The starting design was an antibody Fv, a heavy chain (H:) paired with a light chain (L:), set against a bacterial polymerase beta nucleotidyltransferase domain-containing protein. Structures and binding effects alike were computed here; nothing was measured. Residues are numbered sequentially along each chain as shown.

Target sequence: MTPQHYPEDQLKADILSIAKKHFDLLTTKIFIFGSRATDKGDDRSDIDLGIESNPPISLDSLQKFKEELDNLNTLYTIDVVNFNQVSSEFNKVASQKKIYLN

Starting design, heavy chain then light chain: VH: QVQLVQSGAEVKKPGASVKVSCKASGYTFTNHLMHWVRQAPGQRLEWMGDINPKDGDAGYNQKFKGRVTITRDTSASTAYMELSSLRSEDTAVYYCARKQQYRLDSWGQGTLVTVSS VL: DIVMTQSPLSLPVTPGEPASISCRSRQSDGLVFKENRLAWYLQKPGQSPQLLIYKASKRASGVPDRFSGSGSGTDFTLKISRVEAEDVGVYYCFQLSRSPYTFGGGTKLEIK

Folding the sequences together gives this model.
Amino acid sequence: MTPQHYPEDQLKADILSIAKKHFDLLTTKIFIFGSRATDKGDDRSDIDLGIESNPPISLDSLQKFKEELDNLNTLYTIDVVNFNQVSSEFNKVASQKKIYLN
Amino acid sequence: QVQLVQSGAEVKKPGASVKVSCKASGYTFTNHLMHWVRQAPGQRLEWMGDINPKDGDAGYNQKFKGRVTITRDTSASTAYMELSSLRSEDTAVYYCARKQQYRLDSWGQGTLVTVSS
Amino acid sequence: DIVMTQSPLSLPVTPGEPASISCRSRQSDGLVFKENRLAWYLQKPGQSPQLLIYKASKRASGVPDRFSGSGSGTDFTLKISRVEAEDVGVYYCFQLSRSPYTFGGGTKLEIK
């Protein structure tokens, strides 16, 4: 039974492996939010992947991370959101539940 | 290296059924949704449905629900689309296509299904 | 359902000249269209569709840089900076935003 709000262990490992190439994982947090985090999605739902960091990550690093991530062989579309750049209204709703990968 | 090879053309009478196969190679079959799309002569491409090959769960365009069944055989790396109660307007080329995030990046060669009395 | 409308329906072009194809999404349900699920396909005569552009503007692997996609919200454009003979075929926009997934009506590009 595939959990609706948690990626399989291999996909999680692949995401973190790519992230280590582009970010300092001590200062950068990567998490699942949205329908998969709140138990409202189904197995066909996109994976909404959030990133937040202090200090903020560069646009170049974020773009390179997205590009590598887009080529992962997976059932799901992985949609990346930089939480350092979201509106306060978006953050309030999305932050109701986060499932951290690191 | 990704290949999707479909079964050959079919000629059917109205009321019959057809089952088109799509054999995948060059990738891990269970890591990608498989989609089915058709194109009647001179018309636009039309999405029919898809399948999660890992668990066999299929989703359908409601236009076809009740007549289309999408299945797979993971041991053969093959997806299937079966369309029942055929009518002349079902004459079309039927394609399978692999999903790779955001896109359908690899397509089968197409299978012509002709429905005529 | 999301309806995808393309223009023009037919596009005759002299080789070496630019071409531009428009795609617009429409829905009545008030839900937001996910613009990064917009893709462009080319179907050459007698062939299967082939992916050109995805995420509205990203070229697929192996696609020449004379092809570019742009747009946001509900309005999208595919441009060919210099049309070549091999570009002949029907161009389709496609949304993978919300089921049922839908294609535009197609734009037939021809050499005149």
């Amino acid at each position: 039974m595939t959990p609706q709000h948690y990626p399989e262990d291999q996909l999680k490992a692949d995401i973190l492996s790519i992230a280590k190439k582009h970010f300092d994982l001590l200062t950068t947090k990567i998490f699942i939010f949205g329908s998969r985090a709140t138990d409202k999605g189904d197995d066909r739902s996109d994976i909404d992947l959030g990133i937040e960091s202090n200090p903020p990550i560069s646009l170049d690093s974020l773009q390179k991370f997205k590009e590598e991530l887009d080529n992962l062989n997976t059932l799901y579309t992985i949609d990346v959101v930089n939480f350092n750049q979201v509106s306060s209204e978006f953050n309030k709703v999305a932050s109701q539940k986060k499932i951290y990968l690191n | 290296q990704v290949q999707l090879v479909q079964s050959g053309a079919e000629v059917k009478k109205p009321g019959a059924s057809v089952k088109v196969s799509c054999k995948a190679s060059g990738y891990t079959f269970t890591n990608h949704l498989m989609h089915w799309v058709r194109q009647a002569p001179g018309q636009r491409l039309e999405w029919m449905g898809d399948i999660n090959p890992k668990d066999g769960d299929a989703g359908y365009n409601q236009k076809f629900k009740g007549r289309v069944t999408i299945t797979r055989d993971t041991s053969a790396s093959t997806a299937y689309m079966e369309l029942s109660s055929l009518r002349s307007e079902d004459t079309a080329v039927y394609y399978c296509a692999r999903k790779q995030q955001y896109r359908l990046d690899s397509w089968g060669q197409g299978t012509l299904v002709t429905v005529s009395s | 359902d999301i309806v995808m409308t393309q223009s023009p329906l037919s596009l005759p072009v002299t080789p070496g000249e630019p071409a531009s194809i428009s795609c617009r999404s429409r829905q009545s349900d008030g839900l937001v269209f996910k613009e990064n699920r917009l893709a462009w396909y080319l179907q050459k005569p007698g062939q299967s569709p082939q992916l050109l552009i995805y995420k509205a503007s990203k070229r697929a692997s192996g696609v020449p840089d004379r092809f570019s996609g742009s747009g946001s919200g509900t309005d999208f454009t595919l441009k060919i900076s210099r049309v070549e003979a091999e570009d002949v075929g029907v161009y389709y926009c496609f949304q993978l935003s919300r089921s049922p997934y839908t294609f535009g009506g197609g734009t037939k590009l021809e050499i005149k």

In the modelled complex, the heavy chain covered the target's 72–76 loop and reached the neighbouring strand at T77–D79. H:N31, H:L33 and H:N52 met target L75, while H:D50 and H:D57 formed salt bridges with target R44. H:K54 paired with target E8, and H:D55 lay close to target D43, a like charge. In CDR-H3, H:Q100, H:Q101 and H:R103 hydrogen-bonded through their side chains to the target's backbone between L69 and I78. The light chain brought positive charge to target acids: L:K34 and L:R37 to D46, and L:K55 and L:K58 to D70. Each variant below was built on the working design, meaning the strongest predicted so far, and replaced it only if predicted to be stronger.

The first variant was H:R103N, in CDR-H3. The arginine side chain had hydrogen-bonded to the backbone of target D70. With asparagine there, the predicted hold of the binder on the target loosened greatly, and the starting design remained the working design. The model found no reliable placement for N103. Asparagine is shorter and uncharged, so it probably could not replace arginine's reach beside an acidic residue.

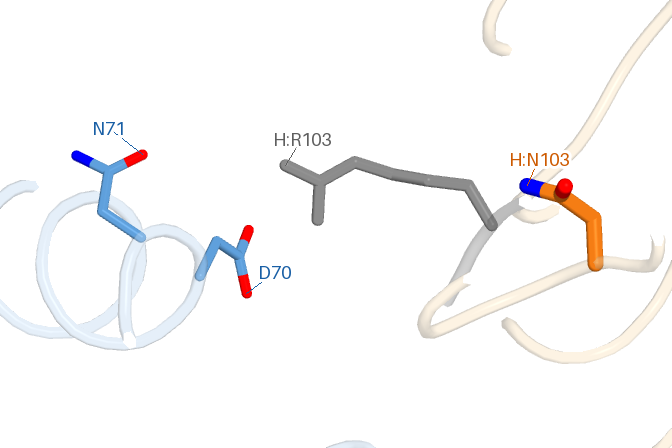
H:R103N near target D70 and N71, with the old side chain in gray, the new one in orange and the target's residues in blue. The close-ups each come from a single predicted structure, whose polar contacts are dashed; some don't hold up in repeat predictions, and the text doesn't count them.

The next variant was H:Q100W, also in CDR-H3. The glutamine side chain had hydrogen-bonded to the backbone of target N71 and L72 and to N73. Against the working design, this variant was predicted to be far weaker, and it was set aside. The model could not place W100 with confidence. A likely reason is that the large, mostly nonpolar indole was a poor substitute for a compact amide among polar partners.

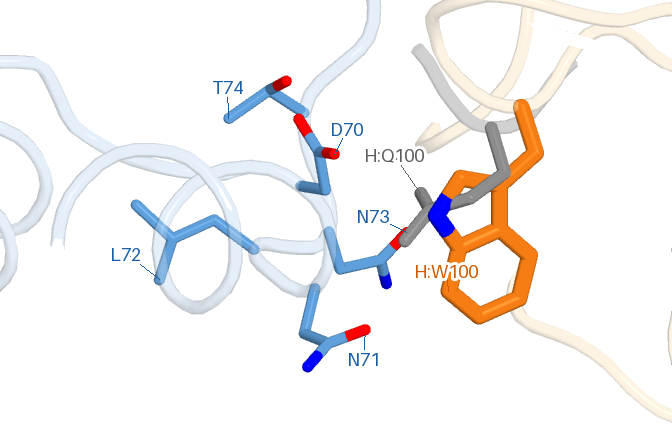
H:Q100W near target D70, N71, L72, N73 and T74.

Two replacements in CDR-H1 were then made together, H:N31E/L33Y. N31 had shared a backbone-to-backbone hydrogen bond with target L75, and L33 had packed against the same leucine. The predicted affinity showed a gain, and the pair was carried forward into the working design. E31 kept the backbone bond and also packed against target N73, while Y33 touched both R44 and L75. Tyrosine's aromatic ring may suit the positive charge of R44 as well as the nonpolar leucine, but the two replacements were not separated.

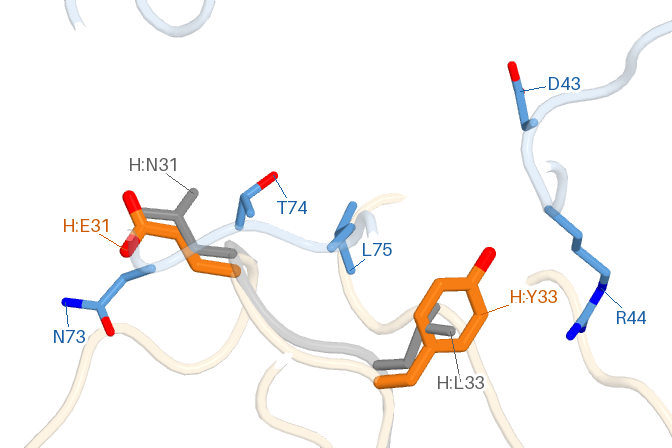
H:N31E and H:L33Y near target D43, R44, N73, T74 and L75.

H:Q100W was tried again, now on the new working design, where Q100 hydrogen-bonded through its side chain to the backbone of target D70, N71 and L72. The binding outlook was predicted to be neutral, about level with the working design, which stayed as it was. W100 packed against N71 and kept a side-chain bond to the backbone of L72, while the salt bridge between L:K58 and target E67 disappeared. Aromatic packing may have offset the lost polar contacts. The contacts do not explain why the same replacement fared so differently on the starting design.

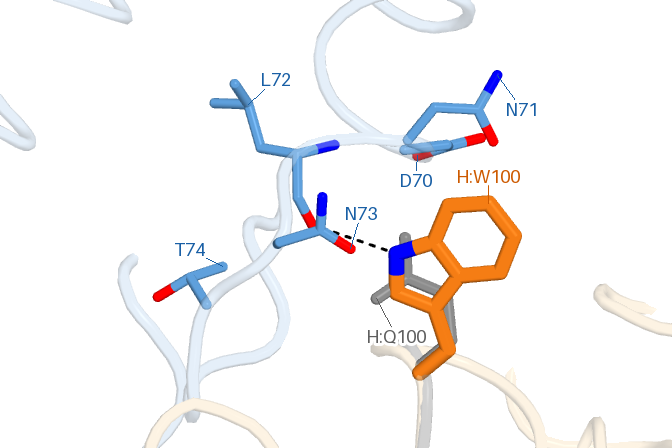
H:Q100W on the later working design, near target D70, N71, L72, N73 and T74.

The double variant H:E31G/Q101L changed CDR-H1 and CDR-H3. E31 had packed against target N73 and shared the backbone bond with L75. The Q101 side chain had bonded to the backbone of L69, L72 and I78 and packed against D70, T74 and T77, while its own backbone bonded to T77. With both replacements, the binder's predicted hold loosened, and neither was kept. The pose shifted: G31 made a backbone hydrogen bond to T74, L101 packed only against D70 and T74, and H:N52 lost its contact with L75. Leucine cannot hydrogen-bond through its side chain, which probably contributed, though the glycine may have done so too.

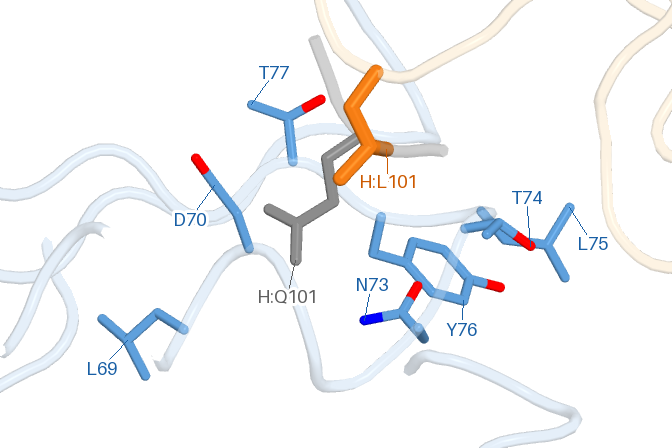
H:Q101L, from the double variant with H:E31G, near target L69, D70, N73, T74, L75, Y76 and T77.

H:D57L/R103N paired a CDR-H2 replacement with the CDR-H3 one seen earlier. D57 had held target R44 by a salt bridge and a backbone hydrogen bond; the R103 side chain had bonded to the backbone of D70. Against the working design, the pair was predicted to be far weaker and was dropped. L57 kept the backbone bond but not the salt bridge, and N103 made no lasting contact. Leucine has no charge to offer R44, a plausible part of the loss, but R103N had been just as damaging alone, so the share due to D57L is unknown.

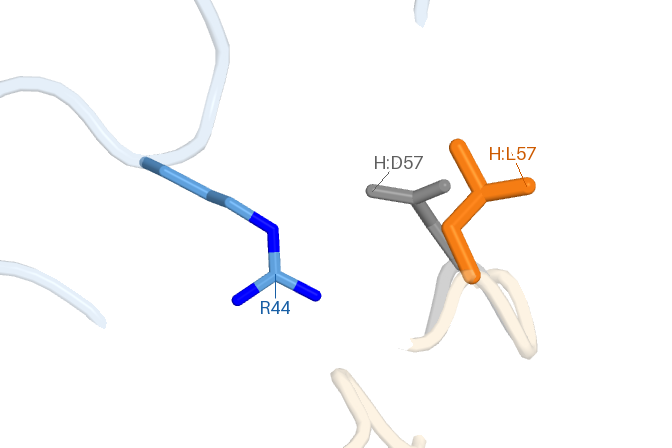
H:D57L, from the double variant with H:R103N, near target R44.

In H:G59L, the replaced CDR-H2 glycine had made only slight contact with target R44. The predicted affinity was at parity, and the working design did not change. L59 packed against R44, yet this added nothing noticeable. A nonpolar side chain beside a charged one may simply contribute little.

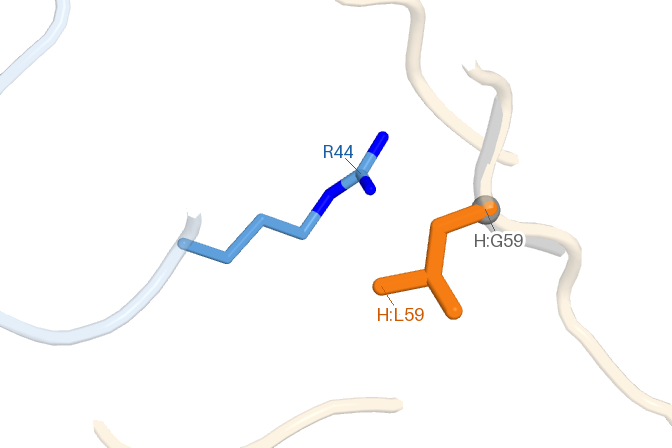
H:G59L near target R44.

H:K54Y altered the CDR-H2 lysine that had formed a salt bridge with target E8 and packed against L75. The predicted binding outlook was positive: the variant came out stronger and became the working design. Y54 gave up both earlier contacts and packed against target H5. Two aromatic side chains can pack well together, which may have been worth more than a single salt bridge.

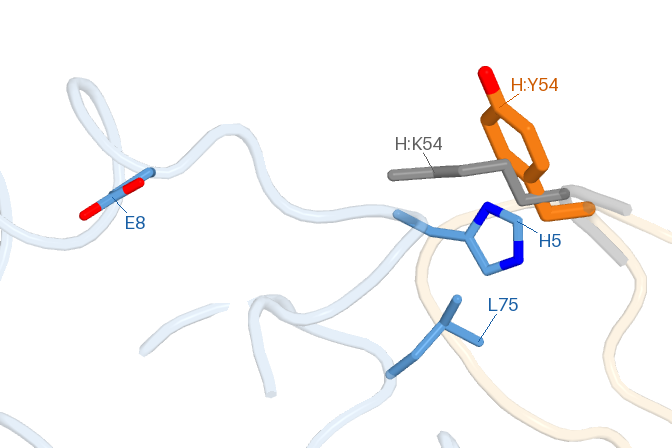
H:K54Y near target H5, E8 and L75.

H:Y102F took a hydroxyl from CDR-H3. Y102 had packed against target D70 and T77, with side-chain hydrogen bonds to D79 and to the backbone of I78. With phenylalanine, the predicted hold was essentially unchanged, and tyrosine was retained. F102 kept the packing but lost both hydrogen bonds, and the backbone bond from H:Q101 to T77 went as well. The aromatic ring appears to matter more here than the hydroxyl.

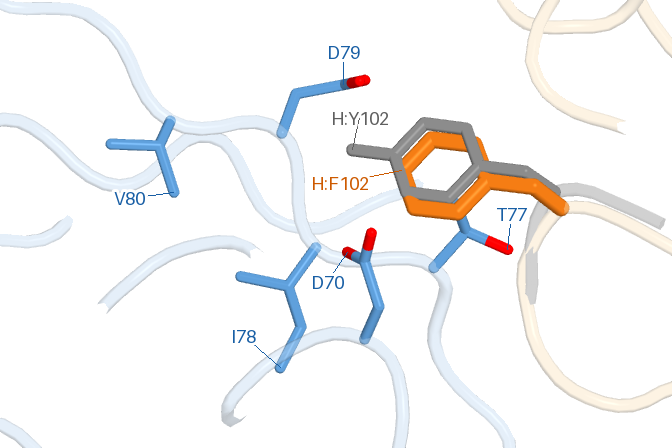
H:Y102F near target D70, T77, I78, D79 and V80.

L:R98K lay in CDR-L3, where the arginine had no lasting contact with the target. Against the working design, it was predicted to be equivalent and was not adopted. K98 made no lasting contact either. One positive side chain had replaced another away from the interface, so little change would be expected.

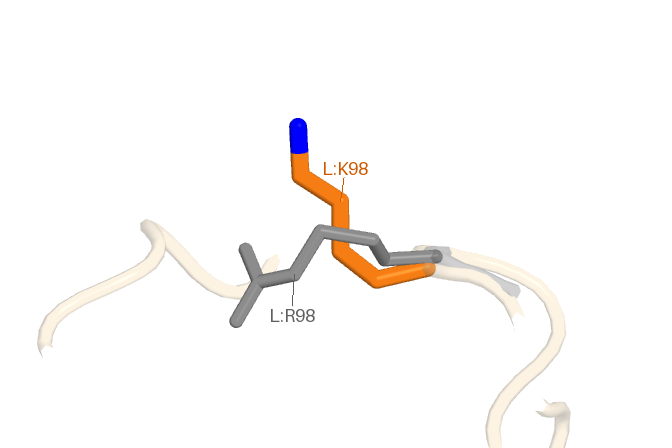
L:R98K, with no target residue close enough to be drawn.

H:Q101Y returned to the centre of CDR-H3. The Q101 side chain hydrogen-bonded to the backbone of target L69, D70, L72 and I78 and packed against D70, T74 and T77; its backbone bonded to T77. The predicted affinity showed a large loss, and glutamine stayed. No trustworthy position emerged for Y101. Tyrosine is bulkier and lacks the amide, so it probably could not fill the same polar site.

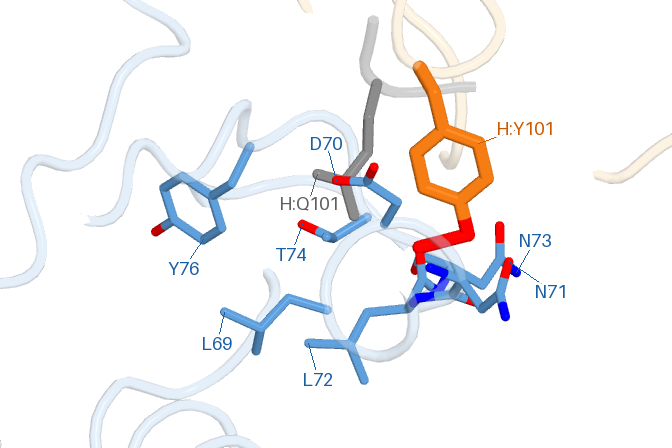
H:Q101Y near target L69, D70, N71, L72, N73, T74 and Y76.

H:Y33F tested the CDR-H1 tyrosine, which had packed against target R44 and L75. The predicted outlook was negative, with weaker binding, and Y33 was kept. F33 packed against the same two residues, so its direct contacts do not account for the loss. The packing of H:Y54 against H5 did vanish, and removing a polar hydroxyl may have disturbed it indirectly.

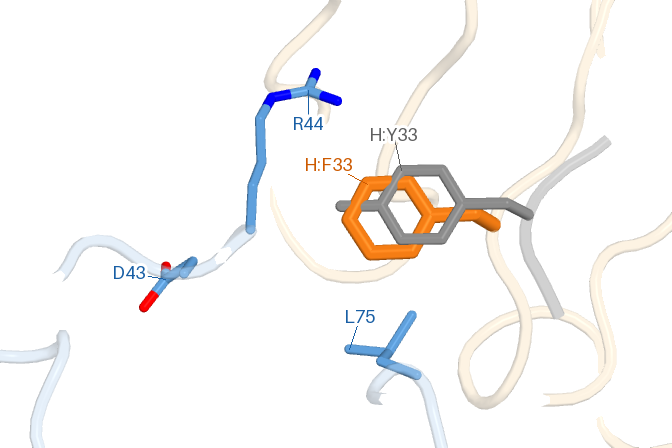
H:Y33F near target D43, R44 and L75.

The variant H:Q100Y/L:K55N joined CDR-H3 to CDR-L2. The Q100 side chain had bonded to the backbone of target D70, N71 and L72, while L:K55 packed against D70 and formed a salt bridge with it. With both changes, the binder's hold was predicted to loosen greatly, and neither was taken up. Neither new residue could be placed with confidence. Asparagine cannot supply the charge that lysine offered D70, but the blame cannot be divided between the two replacements.

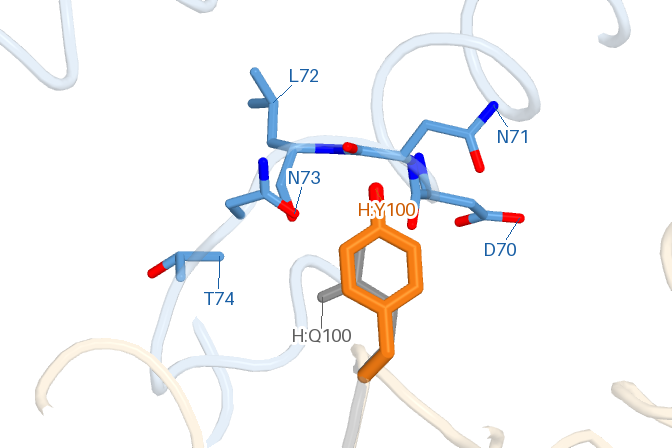
H:Q100Y, from the double variant with L:K55N, laid onto the earlier design's pose near target D70, N71, L72, N73 and T74.

L:V32E put a negative charge into CDR-L1 at a valine that made no lasting target contact. Against the working design, it was predicted to be equivalent, and valine stayed. E32 made no lasting contact either, which probably explains why even a change of charge had little effect.

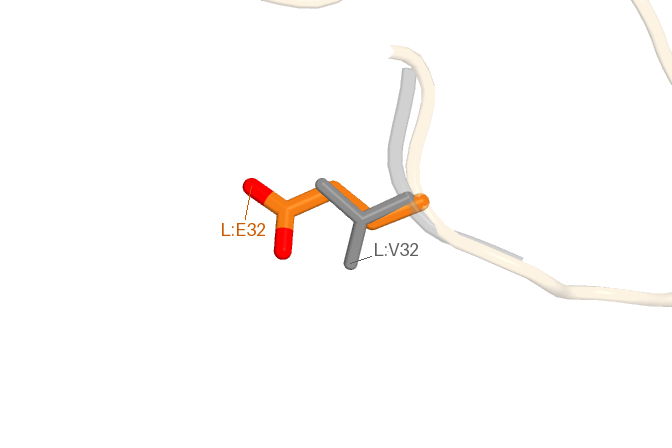
L:V32E, with no target residue close enough to be drawn.

H:E31H/Q101Y changed both heavy-chain loops again. E31 had packed against target N73 and shared the backbone bond with L75, and Q101 held its network of bonds to the target's backbone. The predicted affinity again showed a large loss, and the working design stood. Neither H31 nor Y101 settled into a dependable position. Q101Y alone had done equally badly, so it may account for the result, leaving the effect of E31H hidden.

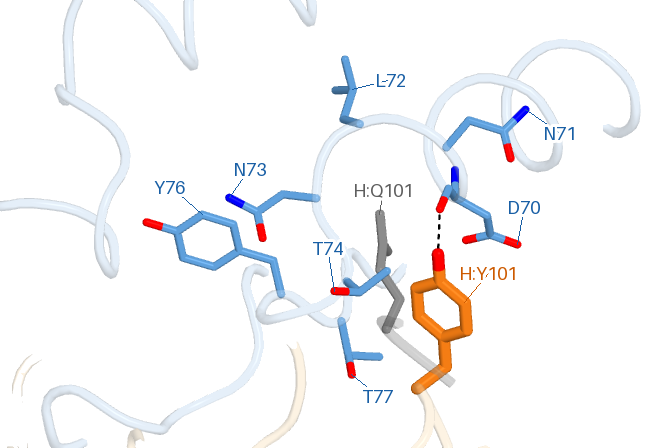
H:Q101Y, from the double variant with H:E31H, near target D70, N71, L72, N73, T74, Y76 and T77.

The strongest predicted design was therefore the starting Fv with H:N31E, H:L33Y and H:K54Y, modelled with confidence and predicted to bind far better than the start.

Final design, heavy chain then light chain: VH: QVQLVQSGAEVKKPGASVKVSCKASGYTFTEHYMHWVRQAPGQRLEWMGDINPYDGDAGYNQKFKGRVTITRDTSASTAYMELSSLRSEDTAVYYCARKQQYRLDSWGQGTLVTVSS VL: DIVMTQSPLSLPVTPGEPASISCRSRQSDGLVFKENRLAWYLQKPGQSPQLLIYKASKRASGVPDRFSGSGSGTDFTLKISRVEAEDVGVYYCFQLSRSPYTFGGGTKLEIK

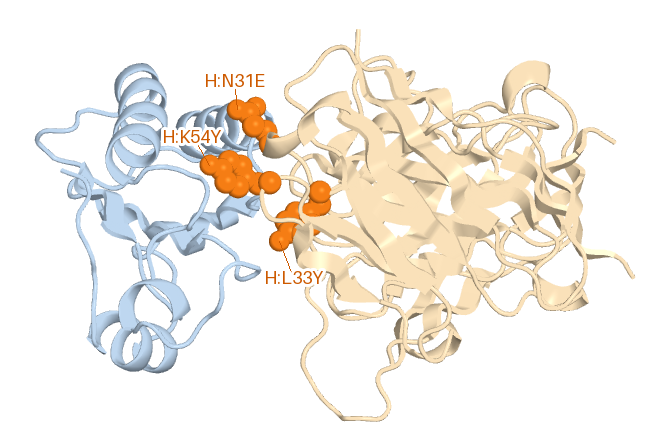
The whole final complex, with the target in pale blue, the binder in pale orange and the side chains that differ from the start as orange spheres.

For this target, the predictions favor a heavy chain that meets the exposed backbone of L69–I78 with polar side chains. H:Q101 is best left as glutamine: tyrosine was very costly, and leucine was worse in a pair. H:R103 should keep its long, charged side chain. H:Q100 is the safer choice at its position, since tryptophan was tolerated on one design but not on another. H:102 needs an aromatic ring, with or without the hydroxyl.

Around target R44, the predictions favor tyrosine at H:33 over phenylalanine, and acids at H:50 and H:57, although H:57 was tested only alongside a damaging change. Tyrosine at H:54 suits target H5. Glutamate at H:31 belongs to a favorable pair, but its own worth is unproven. On the light chain, K34, R37, K55 and K58 face target acids, so positive charge is the sensible choice there, though only K55 was varied, and never alone. H:59, L:32 and L:98 offered little to gain. Above all, the predictions warn against bulky or nonpolar replacements at H:101 and against shortening H:R103.